The target is a DUF370 domain-containing protein from Eubacteriales.

Target sequence: MYLHLGQDTILRTRDIVGIFDLDTATLSRHTRDFLSRAEKDGRVVNVTDELPKSFIVTAADPPMIYISQISAATLKKRSGMFGRR

Starting minibinder: MINYELDEDGLLRISSEGGLAEAIRNDPTFAEDVAAKLAEDGITIIAASFWENDDGDYILMILALKDGALLYARAQWDADESTIEQQLRRVQ

Predicted complex (target, then binder):
């Protein structure tokens, strides 16, 4: 099953570790430092130039971080990975 | 009050006196409280997310760092239990 993050970016849901809301998560310094470090390491993929709303962590080696304009709530709902057991 | 225990194998136990989902919903500082307790074990919380899905299940996701390693826990439950256990796993 696949999840569309915007533009031409599509992920396999089995590779997704978590989907997090950027607005609330970046209130924490620890979150900001994590994302800044990932960006310096070339592990961040910015899906769009628009206002980012979510970040998606994947189980790649090393783990890759995707920044999307689509809200975390919307992505979680579309993904189906947190639906029926 | 929400409590946690972390054992030597990385098993995270989260509990409350009442239902855990209700306790999390009523605690606007839940992420800060968990972060403070896990910091005592050298674990830094990067992000936490709690919600109820369309099927009525409760979902908790935690993303954390320990010694530069990225860790996560993901729990899903359908009754408002007072305790959940979840292995804190290394992201691959």

All structures and effects on binding described here are computed predictions rather than measurements.

## Round 1

The binder's Arg74 hydrogen-bonds to the backbone of target Ile16 and Val17 and rests against target Phe82. Does Arg74Val improve predicted binding?

No, it is neither better nor worse, so the starting design remains the running best. Valine only grazes target Val17 and Gly83, suggesting that the arginine's hydrogen bonds are dispensable.

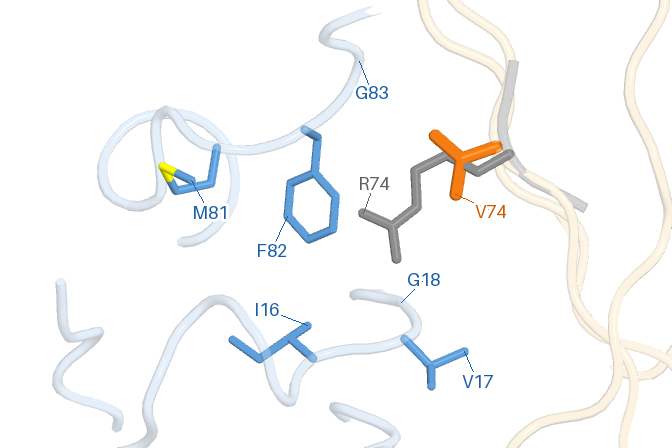
Arg74Val, with the old side chain gray, the new one orange, and target residues including Ile16, Val17 and Phe82 blue. In every panel, a dashed line is a polar contact in that particular model; a bond that most other predictions lack is treated as absent in the text.

## Round 2

The binder's Asp57 forms a salt bridge with target Arg85, and Arg74 meets target Ile16, Val17 and Phe82. Is the variant with Asp57Pro and Arg74Met predicted to be the better binder?

No, it is predicted to be far worse and cannot be placed reliably on the target. Since position 74 tolerates valine, proline disrupting its strand is the likelier cause, though neither substitution is tested alone.

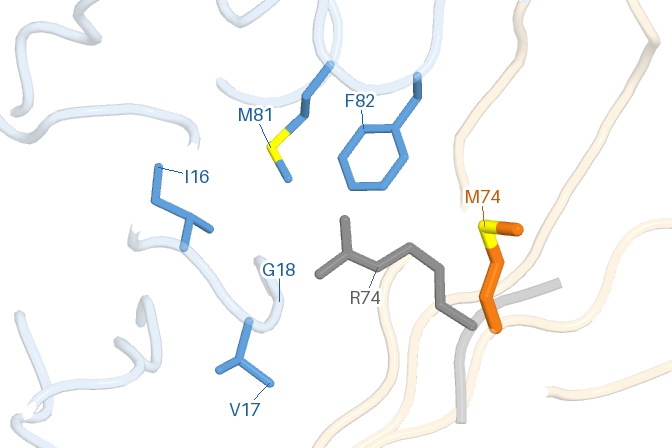
Arg74Met, overlaid on the earlier pose, near target Ile16, Val17 and Phe82.

## Round 3

The binder's Asn53 hydrogen-bonds to the backbone of target Phe82. Would Asn53Phe make it bind any differently?

No, predicted binding is essentially unchanged. The new ring lies against target Phe82, perhaps making up for the lost bond.

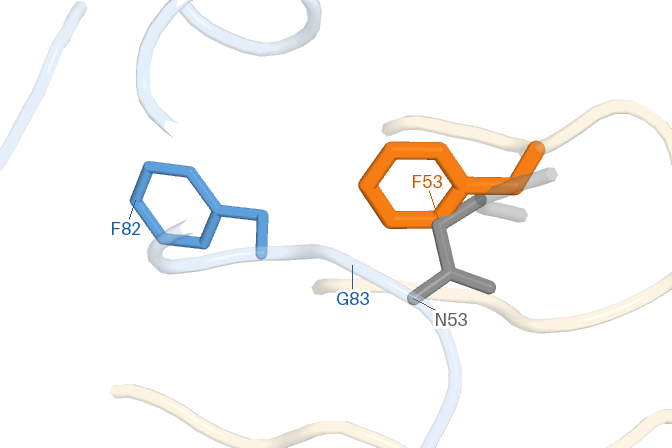
Asn53Phe beside target Phe82 and Gly83.

## Round 4

The binder's Trp51 leans on target Lys76 and Phe82, while loop residue Asp55 skims target Gly83 and Arg84. Suppose Trp51Arg and Asp55Gln are swapped in: is that an upgrade?

No, it is a large predicted downgrade, with no dependable binding arrangement. Trading a broad aromatic ring for a positive charge beside a lysine may be responsible.

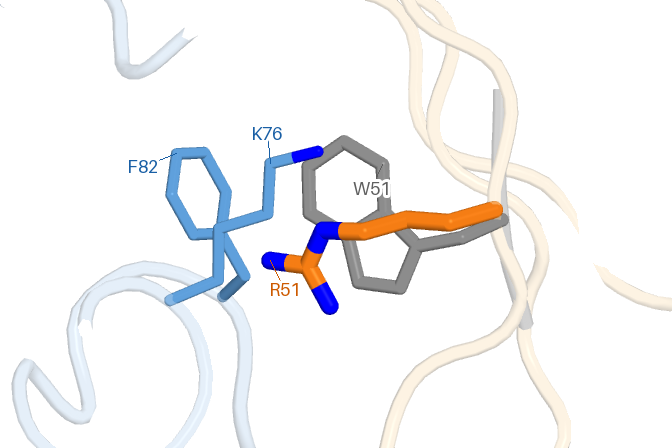
Trp51Arg, overlaid on the earlier pose, with target Lys76 and Phe82.

## Round 5

On the binder's third strand, Ile46 touches target Phe34 and makes a backbone hydrogen bond to target Thr31. Ser49 touches target Phe20 and hydrogen-bonds to target Lys76. How do Ile46Phe and Ser49Asn change affinity?

They are predicted to lower it sharply, leaving the binder's placement uncertain. Either larger side chain could crowd the interface.

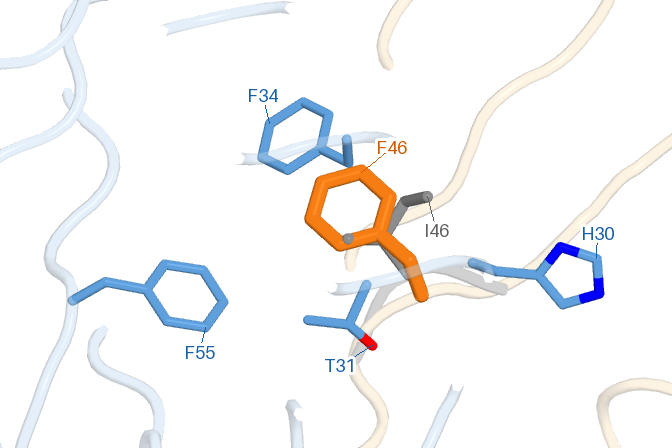
Ile46Phe, overlaid on the earlier pose, among target His30, Thr31 and Phe34.

## Round 6

The binder's Ala48 has no consistent target contact, and Gln76 only brushes target Phe82, Gly83 and Arg85. Are Ala48Ile and Gln76Arg bad news for binding?

No, they are predicted to be good news, and both enter the running best. Ile48 lightly touches target Phe20, and Arg76 hydrogen-bonds to the backbone of target Gly83. The binder's Asp54 gains a salt bridge with target Lys77, while Ser49 stops packing against target Phe20. The new polar contacts or isoleucine's preference for strands could explain the gain.

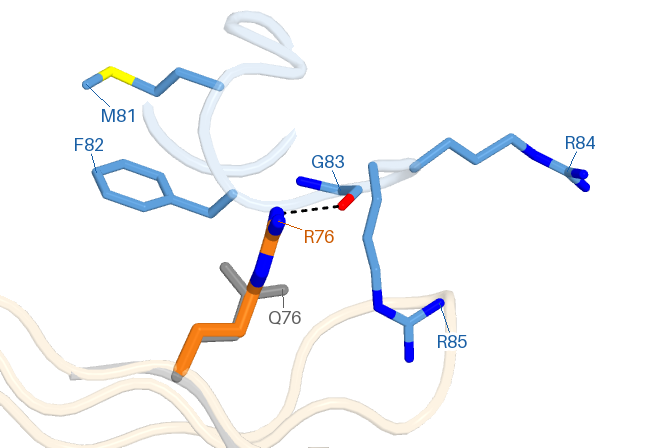
Gln76Arg beside target Phe82, Gly83 and Arg85.

## Round 7

The binder's Asn53 hydrogen-bonds to the backbone of target Phe82, and Asp55 now both touches target Arg84 and bonds to its backbone. Do Asn53Trp and Asp55Gln represent an improvement?

No, predicted binding is level, and neither is kept. Trp53 settles against target Lys76 and Lys77, Gln55 has no lasting contact, and the binder's Asp54 loses its salt bridge. New packing may offset lost polar contacts. The tolerance of Gln55 also points toward Trp51Arg as the trouble in round 4.

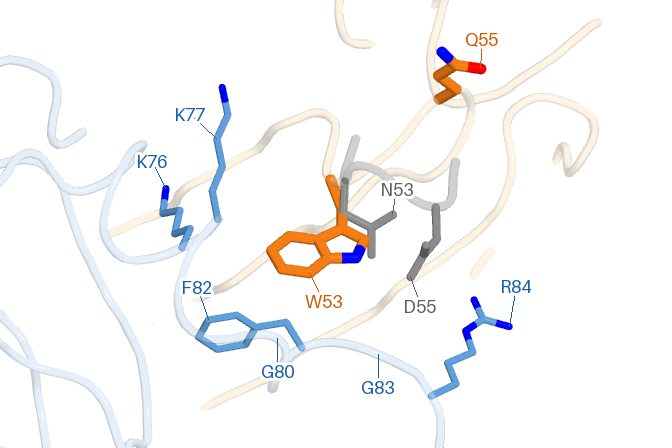
Asn53Trp and Asp55Gln with target Lys76, Lys77, Phe82 and Arg84.

## Round 8

The binder's Ala31 sits in a helix without steady target contact, while Met61, on the fourth strand, covers target Gly18, Ile19, Phe20 and Phe82. Are Ala31Arg and Met61Asp predicted to make a better binder?

Yes, the pair is predicted better and is carried forward. Arg31 makes no regular contact, and Asp61 packs only against target Phe20. Elsewhere in the binder, Ile46 gains packing with target Thr31, Leu63 reaches target Phe55, and Tyr72 bonds to the backbone of target Val17. Asp54 loses its bridge to target Lys77, and Arg74 its bond to target Ile16.

Aspartate is an unlikely partner for a hydrophobic patch, and its own contacts do not explain the gain. A shorter side chain may let its neighbors settle closer, but Arg31 could also contribute.

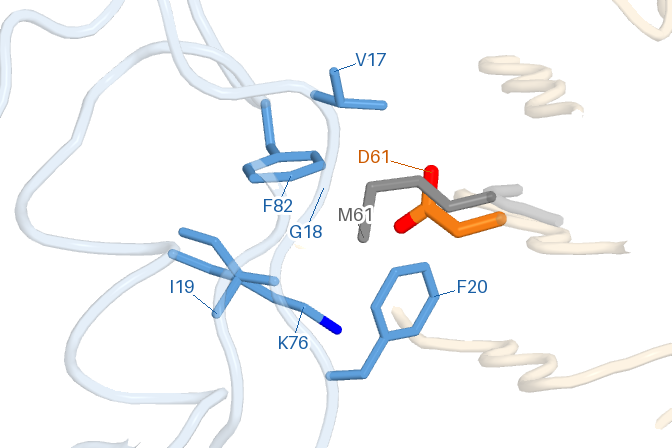
Met61Asp facing target Gly18, Ile19, Phe20 and Phe82.

## Round 9

The binder's Trp51 lies against target Lys76 and Phe82, and loop residue Val91 against target Val17 and Pro63. Would Trp51Glu and Val91Trp leave it binding any differently?

Yes, it is predicted to bind much more weakly. Glu51 touches target Ala73, Lys76 and Phe82 but approaches the like charge of target Asp21. Trp91 meets target Val17 and Ala59. Despite gains such as a salt bridge from binder Asp61 to target Lys76, the binder's Tyr72 and Arg74 lose packing. Charge repulsion and extra bulk are both plausible causes.

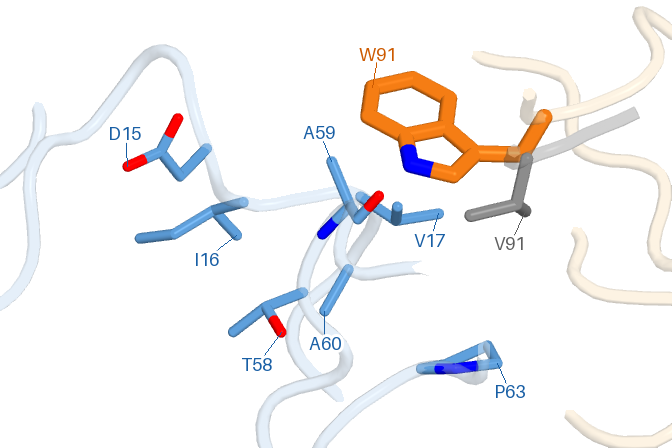
Val91Trp near target Val17, Ala59 and Pro63.

## Round 10

The binder's Ile45 grazes target His30, and Ile59 rests on target Phe82. Suppose they give way to Ile45His and Ile59Val: would that be an upgrade?

No, the prediction is more of a wash, and the running best stands. His45 hydrogen-bonds to target Ser28, while Val59 scarcely reaches target Phe82. Binder Ile46 loses packing with target His30, as does Val91 with target Pro63. The new bond may balance these losses.

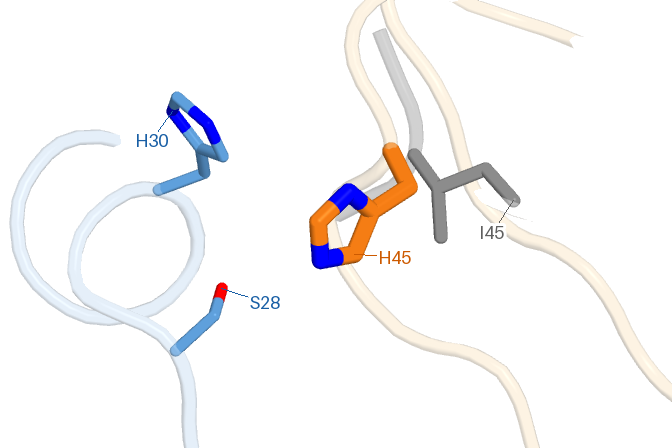
Ile45His with target Ser28 and His30.

## Round 11

The binder's Ile59 contacts target Phe82, and Leu70, on the fifth strand, contacts target Phe34 and Pro63. What do Ile59Asn and Leu70Trp do to affinity?

They are expected to lower it greatly. Asn59 hardly touches target Phe82. Trp70 keeps leucine's partners, but the binder shifts: Asp61 bridges to target Lys76, while binder Ile46, Leu63 and Val91 lose packing. Tryptophan may act as a wedge, or asparagine may be too polar for its aromatic neighbor.

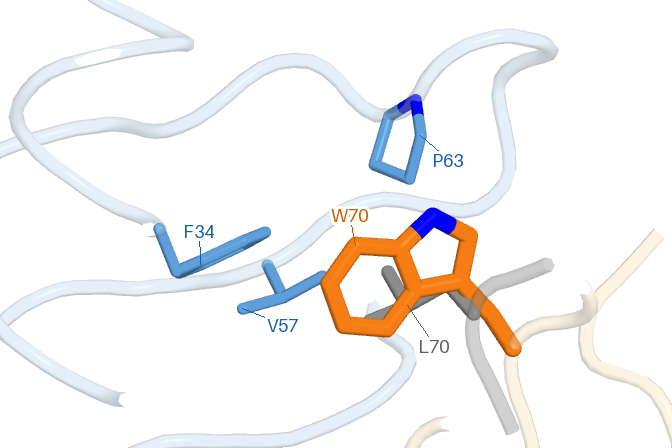
Leu70Trp among target Phe34, Val57 and Pro63.

## Round 12

The binder's Ser49 hydrogen-bonds to target Lys76, and Trp51 covers that lysine and target Phe82. Would Ser49Arg and Trp51Phe be bad news?

Yes, very bad news in the prediction, which yields no trustworthy pose. Arginine may crowd and repel the lysine, and phenylalanine offers less surface than tryptophan.

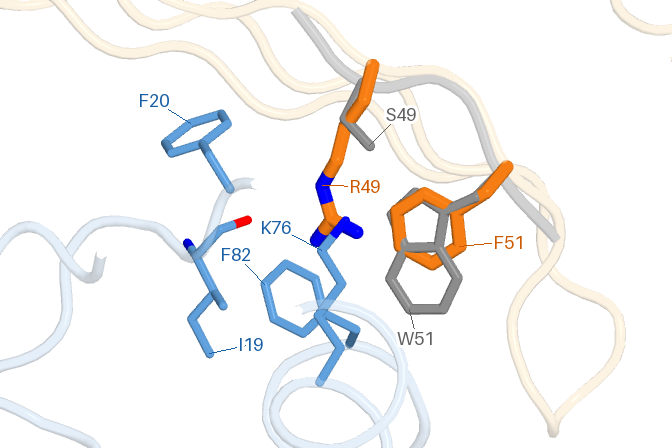
Ser49Arg and Trp51Phe, overlaid on the earlier pose, with target Phe20, Lys76 and Phe82.

## Round 13

The binder's Ile46 nestles among target His30, Thr31 and Phe34, with a backbone hydrogen bond to that threonine. Does Ile46Asn improve binding?

No, it is a large predicted regression. Asn46 keeps the backbone bond and touches target Phe34 but no longer packs against the other two. The binder's Thr44, Leu63 and Tyr72 also lose packing, although its Asp54 and Val91 gain contacts. This lone substitution suggests that the target helix needs a hydrophobic partner here.

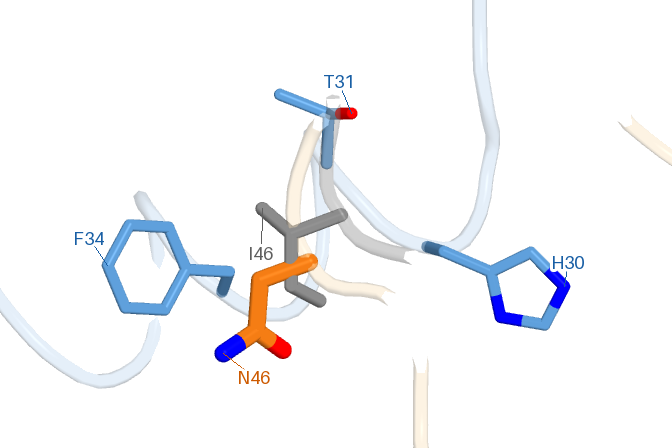
Ile46Asn against target His30, Thr31 and Phe34.

## Round 14

The binder's Leu63 fits against target Phe20, Phe55 and Val57, while Arg74 touches target Phe82 and bonds to the backbone of target Val17. Is the variant with Leu63Tyr and Arg74Ile predicted to bind better?

No, it is predicted to be far worse, with no convincing placement. Given that position 74 accepts valine, the likelier problem is tyrosine overfilling the leucine's hydrophobic site.

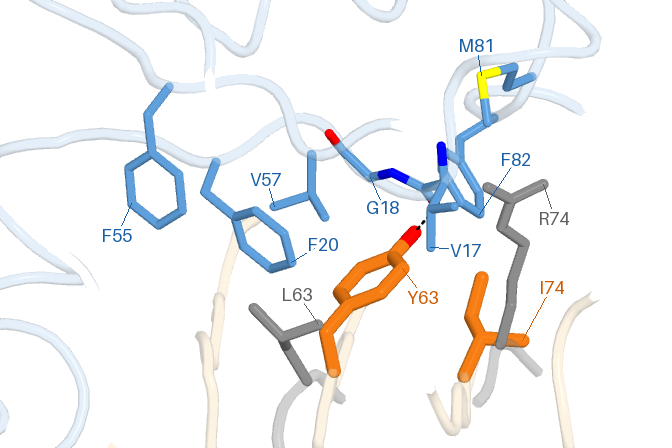
Leu63Tyr and Arg74Ile with target Val17, Phe20, Phe55, Val57 and Phe82.

## Round 15

The binder's Arg74 engages target Val17 and Phe82, and its terminal Gln92 touches target Asp61 and Pro63. Would Arg74Glu and Gln92Asn make any difference?

Yes, modelled binding is much weaker. Glu74 still touches target Phe82 and forms a salt bridge with target Lys76, while Asn92 loses steady contact. The binder moves, gaining packing elsewhere but losing that of Thr44 and Ile46 on target His30. The new charge pair may pull it out of register, though the shortened terminal side chain could matter too.

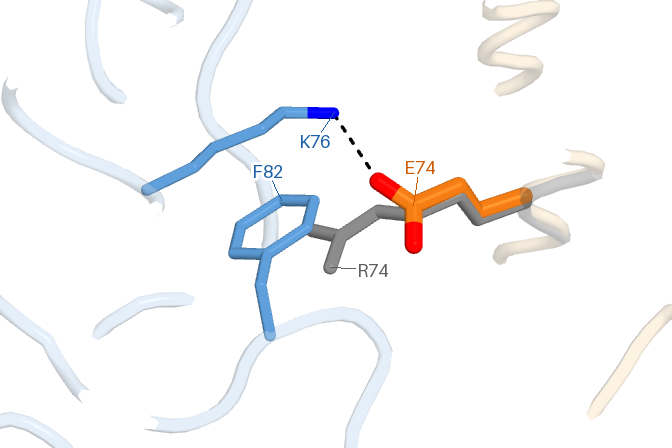
Arg74Glu near target Lys76 and Phe82, with the old binder overlaid on the new pose.

## Round 16

The binder's Tyr72 lies across target Val17, Gly18 and Phe20 and hydrogen-bonds to that valine's backbone. Suppose Tyr72Phe is swapped in: is that an upgrade?

Yes, it is a predicted upgrade and joins the running best. Phe72 keeps all three packing partners without the hydrogen bond. Burying the hydroxyl may cost more than its bond repays.

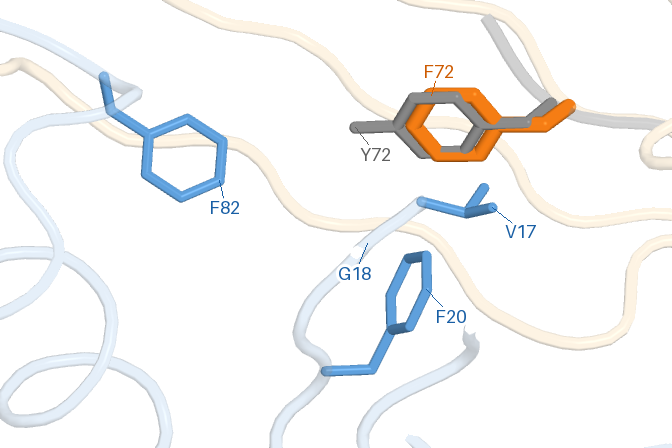
Tyr72Phe against target Val17, Gly18 and Phe20.

## Which design comes out best?

The overall best carries Ala31Arg, Ala48Ile, Met61Asp, Tyr72Phe and Gln76Arg. It is predicted to bind far better than the start, through a confidently modelled interface.

Final sequence: MINYELDEDGLLRISSEGGLAEAIRNDPTFREDVAAKLAEDGITIIAISFWENDDGDYILDILALKDGALLFARARWDADESTIEQQLRRVQ

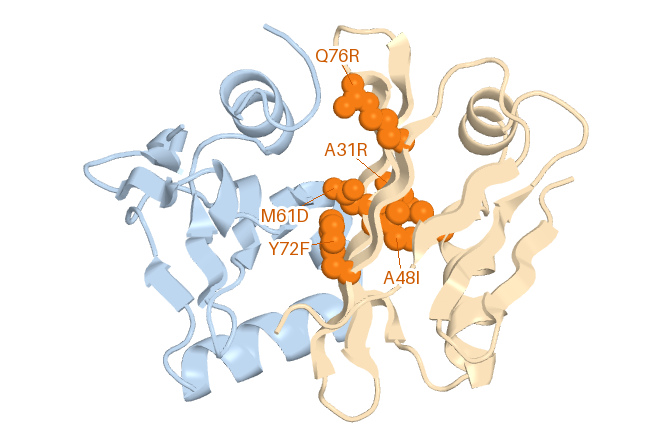
The final complex, with the target pale blue, the binder pale orange, and side chains that differ from the start as orange spheres.

## What does this target want from a binder?

The predictions favor strands that present closely fitting hydrophobic side chains. Binder Ile46 meets the helix around target Phe34, Leu63 covers target Phe20, Phe55 and Val57, and Leu70 spans target Phe34 and Pro63. Aromatic rings suit two binder positions: Phe72 over target Val17, Gly18 and Phe20, and Trp51 against target Lys76 and Phe82. Small Ser49 hydrogen-bonds to that lysine, and binder position 59 accepts isoleucine or valine.

Within the binder, Ile48 with Arg76, and Arg31 with Asp61, are supported only as pairs, while positions 45, 53 and 55 appear tolerant. The clearest thing to avoid is polar asparagine at 46. Paired substitutions also caution against extra bulk at 46, 49, 63, 70 or 91, charge at 51, proline at 57, asparagine at 59 and glutamate at 74. Overall, the predictions favor preserving the packing over adding a salt bridge.